Engineer: The target is a DUF4882 family protein from Acinetobacter guillouiae, possibly just one domain of it: MLEPHQYHASTSSFAQSYKNYINGTNNTILGDKNLSSTGMYAVELKIDNFADIPIGSHSGNQSGVYTLGYNFYGIKNGNLKYGGFVWLTNSDDTKTKKVYVSFSDLGAGINYEKEFDIAYSSANNYKIGLYLDQDSKQIGINLNGIDKGYINNTPLSDSATQISFQMFGLVGGYPTSLIGTYQPRETLIFERSQMTLNYSSNTKDICENTI

The starting binder is a 94-residue minibinder: SSYPFIFFIIVYNPNGRPRMKAVETLSEFEDEILELVDRIENSPPSKRGGLAAILHYNIEEHREELEDMPEEIREEFEEFVEDALEEAERIMRR

Predicted starting complex, target first:
Amino acid sequence: MLEPHQYHASTSSFAQSYKNYINGTNNTILGDKNLSSTGMYAVELKIDNFADIPIGSHSGNQSGVYTLGYNFYGIKNGNLKYGGFVWLTNSDDTKTKKVYVSFSDLGAGINYEKEFDIAYSSANNYKIGLYLDQDSKQIGINLNGIDKGYINNTPLSDSATQISFQMFGLVGGYPTSLIGTYQPRETLIFERSQMTLNYSSNTKDICENTI
Amino acid sequence: SSYPFIFFIIVYNPNGRPRMKAVETLSEFEDEILELVDRIENSPPSKRGGLAAILHYNIEEHREELEDMPEEIREEFEEFVEDALEEAERIMRR
């Protein structure tokens, strides 16, 4: 079994706060970015050079996985309220790229998930917008400029007043030499001036600037 | 174990879609890891590599967080994951 190549990255303050919270050494978790309890917010993930992996590139007789994205964590009053991910995945057994969005509502004990096929883009560049509707307590997604709507049909049991992100990458089930051939880049965009997707009116970036 | 912790792991629904799950005990974590090993065994060989990569991810994501946990929790975790990874590797060799 080939060992996967993986990484995750967050601010050092959140990484430490998260570690202490999930291992039980601290009962309070701090988020990186503040959110109002009302309104609409968006963050935008830019992925560059996420090429298709050729069919049959897996090790032995297994398919591989090639995933970029991020985890996100909603926090209120020092308590974790929800955790989830947004992933763009390339697999040599489907001939298409997929976006997976999933999150767990810790207060309600409910999990939400959806998957989407994402259209080929020239130069293999993708944009994925996640929007947080604090009024309805719903999270939605925009893929390459196409609004896919809310992921959760039922409001989250609680909104978040802080949010943090952990950038994520995973490549497994492929030969190491093939892995080095693909060098995609991911960037999580928090500032309106760098965002290119359209969101509903009065949507703000995490820095409180109207998009 | 009753030691409070939360691990976020990747699990699969019956139709094969990945989702994030918060497990709140080591026993719950172990159950989900064994379910993933069982899914590897019951999947066509062509799909096992991706599942094994996720199995490795679920395990490796939490090793550093365990460094500050009580010794009995760390020992249980390491014994369990060693066994689970050996079982998965045995399945992959068949």

What does the site look like?

Analyst: No experimental measurements lie behind this discussion; all structures and binding effects are computed. The site is mostly a face of strands. Binder F8, I10 and M20 cover a largely aromatic patch including target Y73, F85 and W87, while binder R17 forms a salt bridge with target E115. The binder's second helix runs alongside, placing its Y57 against target Q6 and F168.

Engineer: The first trial is H56S/Y57F. How does it fare?

Analyst: The calculation strongly disfavors it. Binder H56 originally rests against target M1 and P4, and Y57 against Q6 and F168. Removing a ring at one position and a hydroxyl at the next leaves no reliable placement for the binder, and either loss could be responsible.

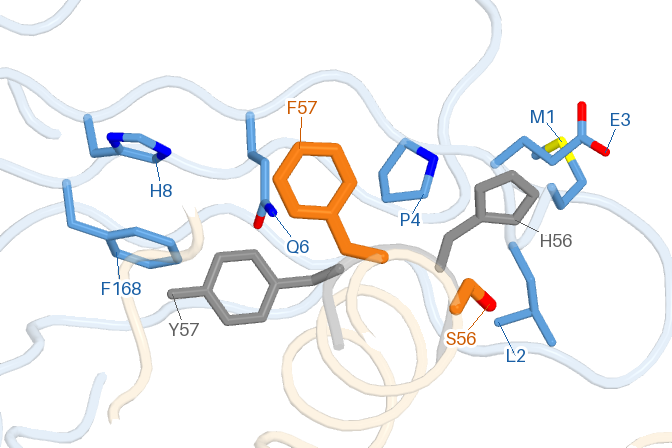
H56S/Y57F near target M1, P4, Q6 and F168, with old side chains gray, new ones orange and target residues blue. The close-ups each come from a single predicted structure, whose polar contacts are dashed; a bond that most other predictions lack is treated as absent in the text.

Engineer: What about E61Q/E64Q, in the same helix?

Analyst: This pair is predicted to strengthen binding and becomes the incumbent. Binder residue 61 gives up a hydrogen bond to target H8 and only brushes Q6, while residue 64 still grazes target K19. Binder E65 also loses touch with K19. These contacts don't explain the gain, though shedding negative charge on an acidic helix may help.

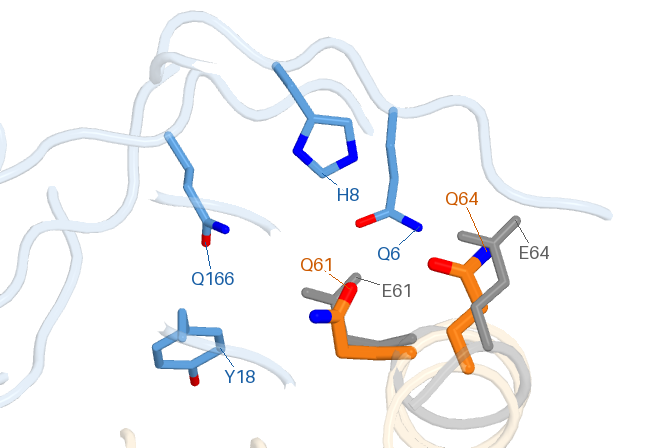
E61Q/E64Q with target Q6, H8, Y18 and Q166.

Engineer: With those glutamines in place, what does P45F/Y57F do?

Analyst: The binder is far less likely to bind, by the model. In the incumbent, P45 sits against target N61, and Y57 hydrogen-bonds to target N71 besides contacting Q6 and F168. The variant has no dependable pose. Phenylalanine cannot make that hydrogen bond, but the bulky replacement for proline could also matter.

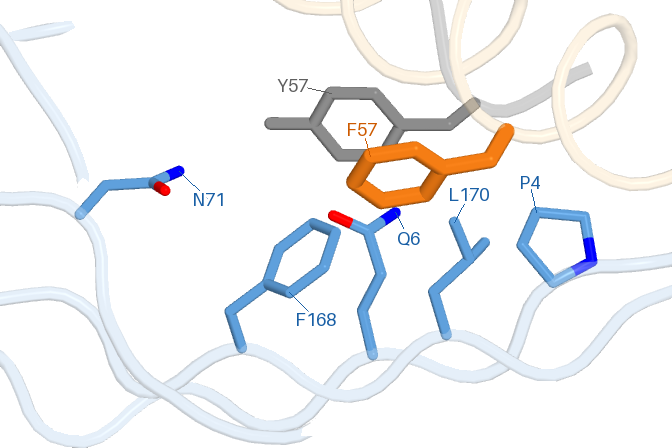
Y57F overlaid on the incumbent's pose, near target Q6, N71 and F168.

Engineer: And Y57H/M92L?

Analyst: It is predicted to weaken binding greatly. Binder M92, in the third helix, only skims target L2, whereas Y57 has its ring contacts and its bond to N71. With no settled complex for the variant, I cannot tell how histidine would sit or which change does the harm.

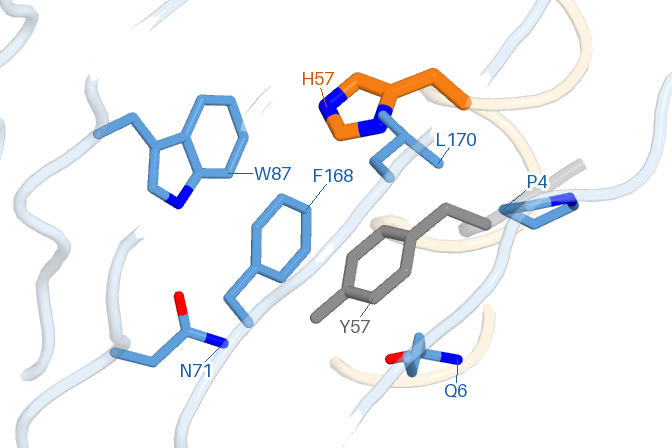
Y57H overlaid on the incumbent's pose, near target Q6, N71 and F168.

Engineer: How about K47H/Y57Q?

Analyst: That pair is heavily disfavored by the calculation, and the binder's position becomes uncertain. Binder K47 normally forms a salt bridge with target D93, which a mostly neutral histidine would replace poorly. Glutamine also removes the ring that lies against target F168. Both are plausible costs.

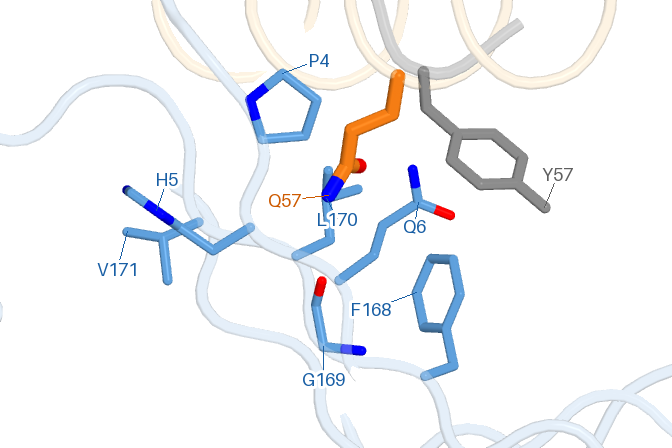
Y57Q overlaid on the incumbent's pose, near target Q6, F168 and L170.

Engineer: What happens with F8I/L85F?

Analyst: Predicted binding is about unchanged, so the incumbent stays. On the binder's first strand, F8 reaches target Y18, Y73, L80, G83 and L106. Isoleucine keeps Y18 and L80 and adds a backbone hydrogen bond to Y18. Binder M20 picks up target Y73 and shifts its backbone bond from S102 to S104, perhaps compensating. Binder residue 85 merely loses a faint contact with target M1.

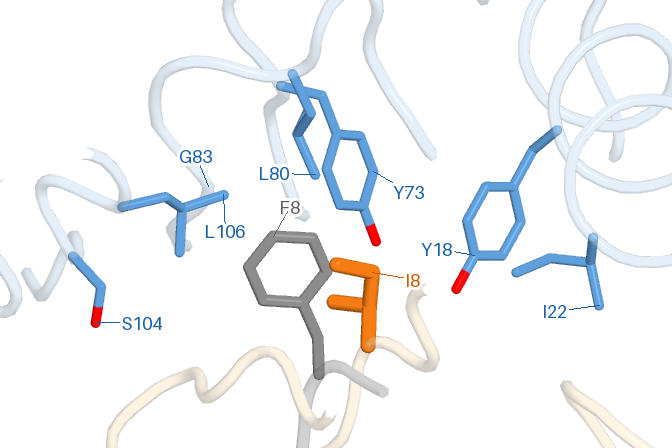
F8I with target Y18, Y73, L80 and L106.

Engineer: Next comes Y3H/R17N.

Analyst: By the model, this variant is much less likely to bind, and it finds no convincing pose. Binder Y3 hardly meets target N23, but R17, on the second strand, lies along target Y100, E113, K114 and E115 and pairs with E115's charge. Short, neutral asparagine cannot supply that salt bridge, making it the likelier cause.

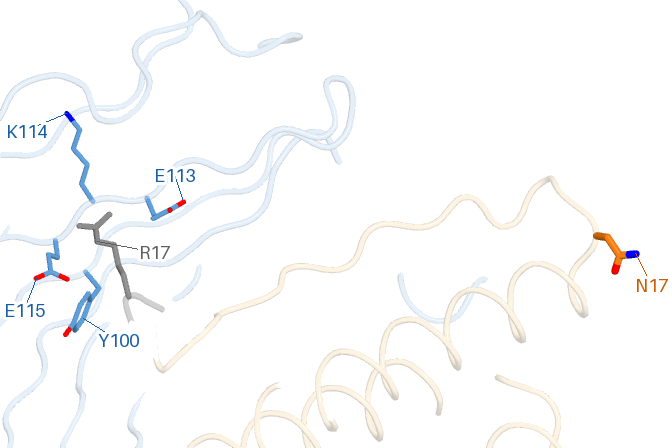
R17N overlaid on the incumbent's pose, with target Y100, E113, K114 and E115.

Engineer: What does the calculation make of A53E/D68E?

Analyst: It disfavors the pair by a wide margin. Binder A53 nestles against target L170, while D68 lies at the fringe near target K19 and N23. The variant cannot be placed with confidence, but I suspect a larger, charged side chain fits badly beside that leucine.

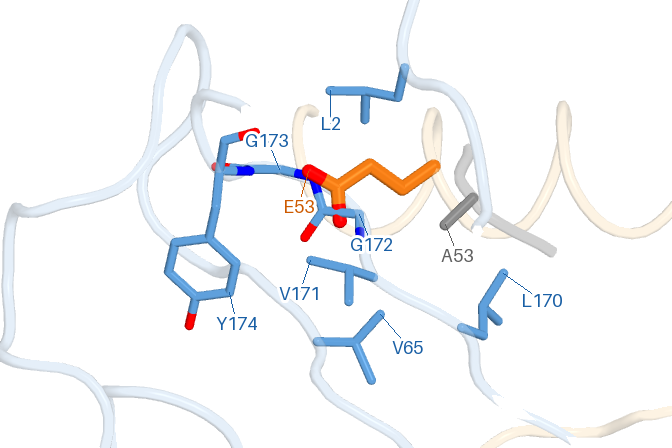
A53E overlaid on the incumbent's pose, near target V65, L170 and V171.

Engineer: And R19V/E65A?

Analyst: The calculation favors it, and both changes carry forward. On the binder's second strand, valine keeps arginine's contact with target E113 and adds N111. Alanine at binder 65 retains the contact with target I22 and the backbone bond to N23. Elsewhere, binder F8 gains target S104, while binder S46 loses a backbone bond to target S63. Valine suits strands and alanine suits helices, so both may steady the binder's shape.

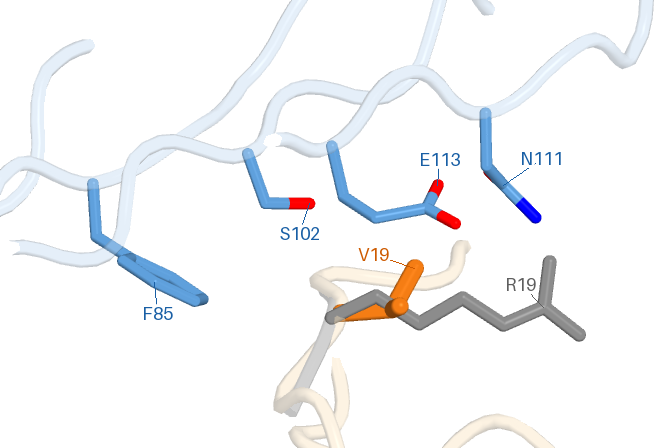
R19V with target F85, S102, N111 and E113.

Engineer: On this new incumbent, what does Y57H/R93P give?

Analyst: The model sees little difference in binding, and the pair is not kept. Histidine at binder 57 loses the bond to target N71 but stays against F168 and reaches A9. Proline at binder 93 lightly touches target H5 and N61, where arginine has no lasting contact. So the N71 bond is dispensable here, and the earlier Y57H result may reflect its partner change or background.

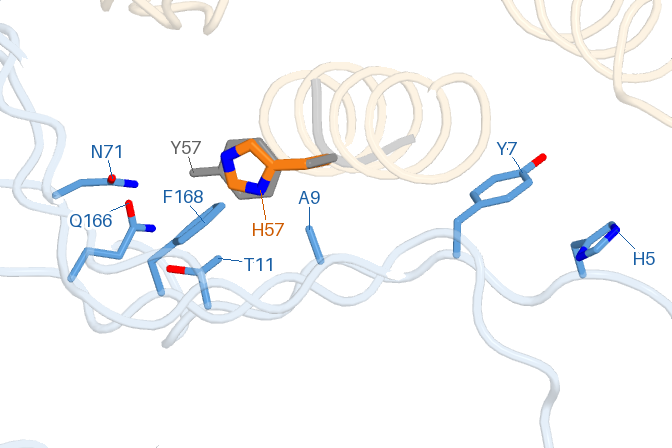
Y57H with target A9, N71 and F168.

Engineer: What about A22G/R94H?

Analyst: Predicted binding stays roughly level, and the incumbent stands. Binder residue 22 brushes target S104 and L106 with or without its methyl group, and the binder's terminal residue loses a marginal contact with target N61. Neither side chain appears to carry much of the interface.

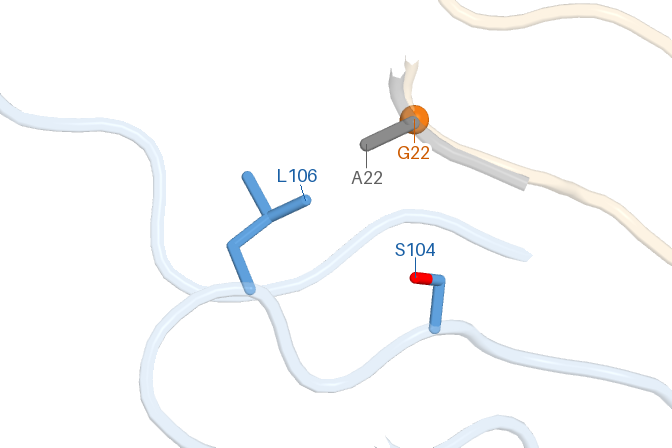
A22G with target S104 and L106.

Engineer: How does V19N/A53L do?

Analyst: It is predicted to weaken binding sharply, leaving no trustworthy pose. Binder V19 contacts target N111 and E113, and asparagine is less suited to a strand. Leucine at binder 53 may crowd target L170. Both larger replacements for A53 accompany large losses, which suggests limited room, though neither comes alone.

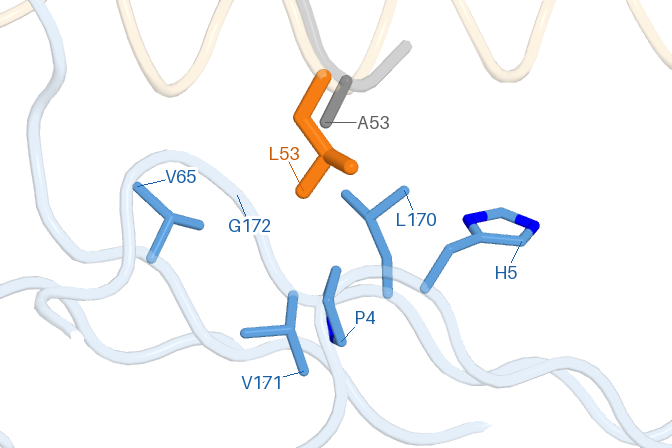
A53L overlaid on the incumbent's pose, near target V65, L170 and V171.

Engineer: And F7I/K21D, on the binder's two strands?

Analyst: The model makes binding far less likely and cannot settle on a complex. Binder F7 leans on target I22, while K21 only grazes target S104 and N111. Those modest contacts hardly explain such a drop. Losing the ring, or putting aspartate in a strand, might disturb the binder's fold.

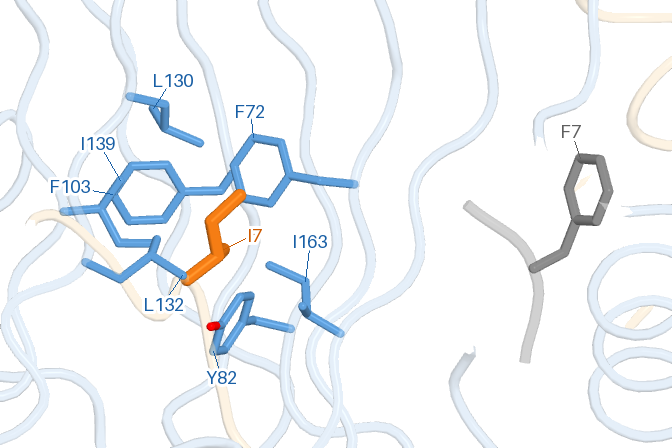
F7I overlaid on the incumbent's pose, with target F72, Y82 and F103.

Engineer: What is the verdict on P45E/S46K?

Analyst: It is predicted to strengthen binding and takes over as the incumbent. At the start of the binder's second helix, P45 has only glancing contacts, whereas glutamate hydrogen-bonds to target N61. Binder S46 has a backbone bond to target S63; lysine makes backbone bonds to N61 and S63 and lies against Q62 and S63. Binder A22 also gains a backbone bond to target S104. A closer grip on the loop plausibly outweighs losses such as binder I54's contact with target W87.

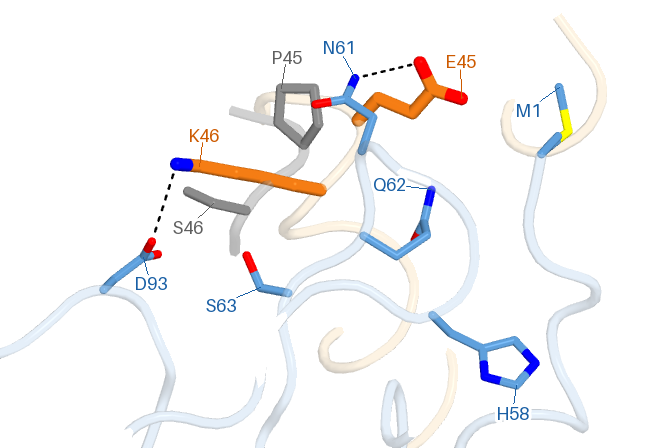
P45E/S46K with target N61, Q62 and S63.

Engineer: From there, what does R17A/Y57Q do?

Analyst: The calculation strongly disfavors it. Binder R17 now forms salt bridges with target E113 and E115, and alanine keeps only the contact with Y100. Glutamine at binder 57 stays by target F168 and gains A9, but loses T11 and the N71 bond. Since the Y57H variant can do without that bond, the missing charge or the missing ring is the better suspect.

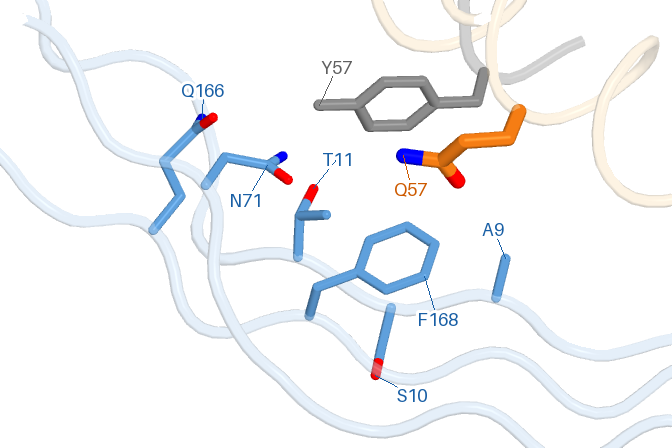
Y57Q with target A9, T11, N71 and F168.

Engineer: And E45K/H62D?

Analyst: This one is less likely to bind, by the model. Binder E45 gives up its hydrogen bond to target N61, and binder H62 its contact with target I22. Neither replacement holds on to the target. Lysine cannot accept a hydrogen bond as glutamate does, and aspartate is a poor partner for isoleucine, so both may contribute.

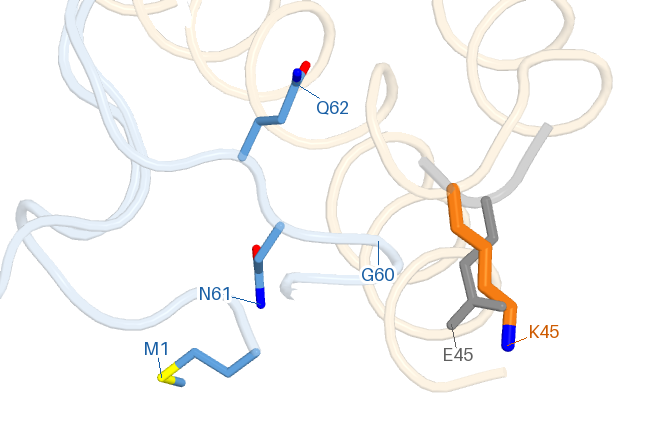
E45K with target G60, N61 and Q62.

Engineer: What about I10W/Y57L?

Analyst: Binding is predicted to weaken a great deal. Binder I10 contacts target W87, and tryptophan extends to N71 and F85 as well. Leucine at binder 57 leaves target T11, N71 and F168 for W87 and L170, while binder A22 loses its backbone bond to target S104. The extra bulk may displace the strands, or the lost ring may be the cost.

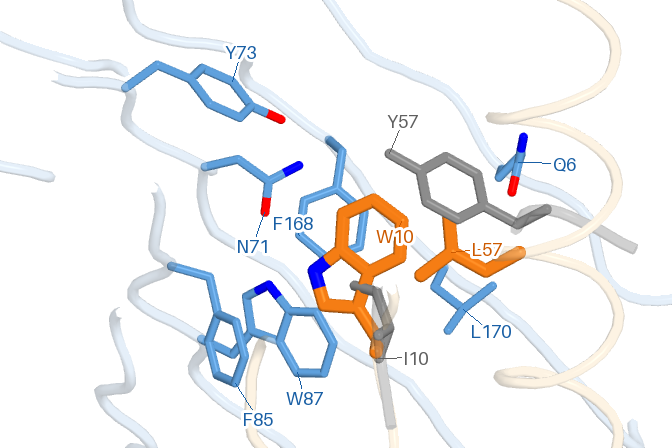
I10W/Y57L with target N71, F85, W87, F168 and L170.

Engineer: Which design comes out best overall?

Analyst: The one carrying R19V/P45E/S46K/E61Q/E64Q/E65A. It is far more likely to bind than the start, by the model, and its predicted interface is confident. Its sequence is: SSYPFIFFIIVYNPNGRPVMKAVETLSEFEDEILELVDRIENSPEKKRGGLAAILHYNIEQHRQALEDMPEEIREEFEEFVEDALEEAERIMRR

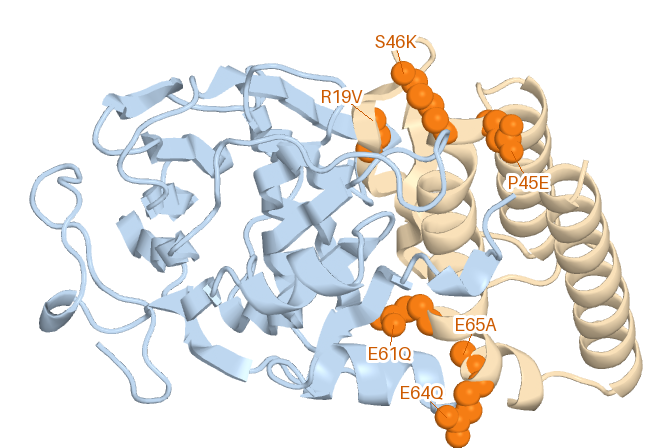
The final complex, with the target pale blue, the binder pale orange and side chains that differ from the start as orange spheres.

Engineer: So what does this target want from a binder?

Analyst: The predictions favor hydrophobic side chains at binder 8, 10 and 20, covering the patch around target Y73, F85 and W87, with isoleucine tolerated at 8. They favor arginine at binder 17 facing target E113 and E115, and lysine at binder 47 facing target D93. Binder 57 appears to suit a polar aromatic ring against target F168: tyrosine, or histidine in one setting.

The favored combinations also put E45 and K46 on the target's N61 to S63 loop, valine and alanine at binder 19 and 65, and glutamines at binder 61 and 64, with Q61 hydrogen-bonding to target Q166 in the final model.

The predictions argue against removing the charges at binder 17 and 47, enlarging A53 or I10, dropping the ring at 7 or 57, and giving up the E45 and H62 contacts. Every trial combines changes, so these single-position preferences remain inferences.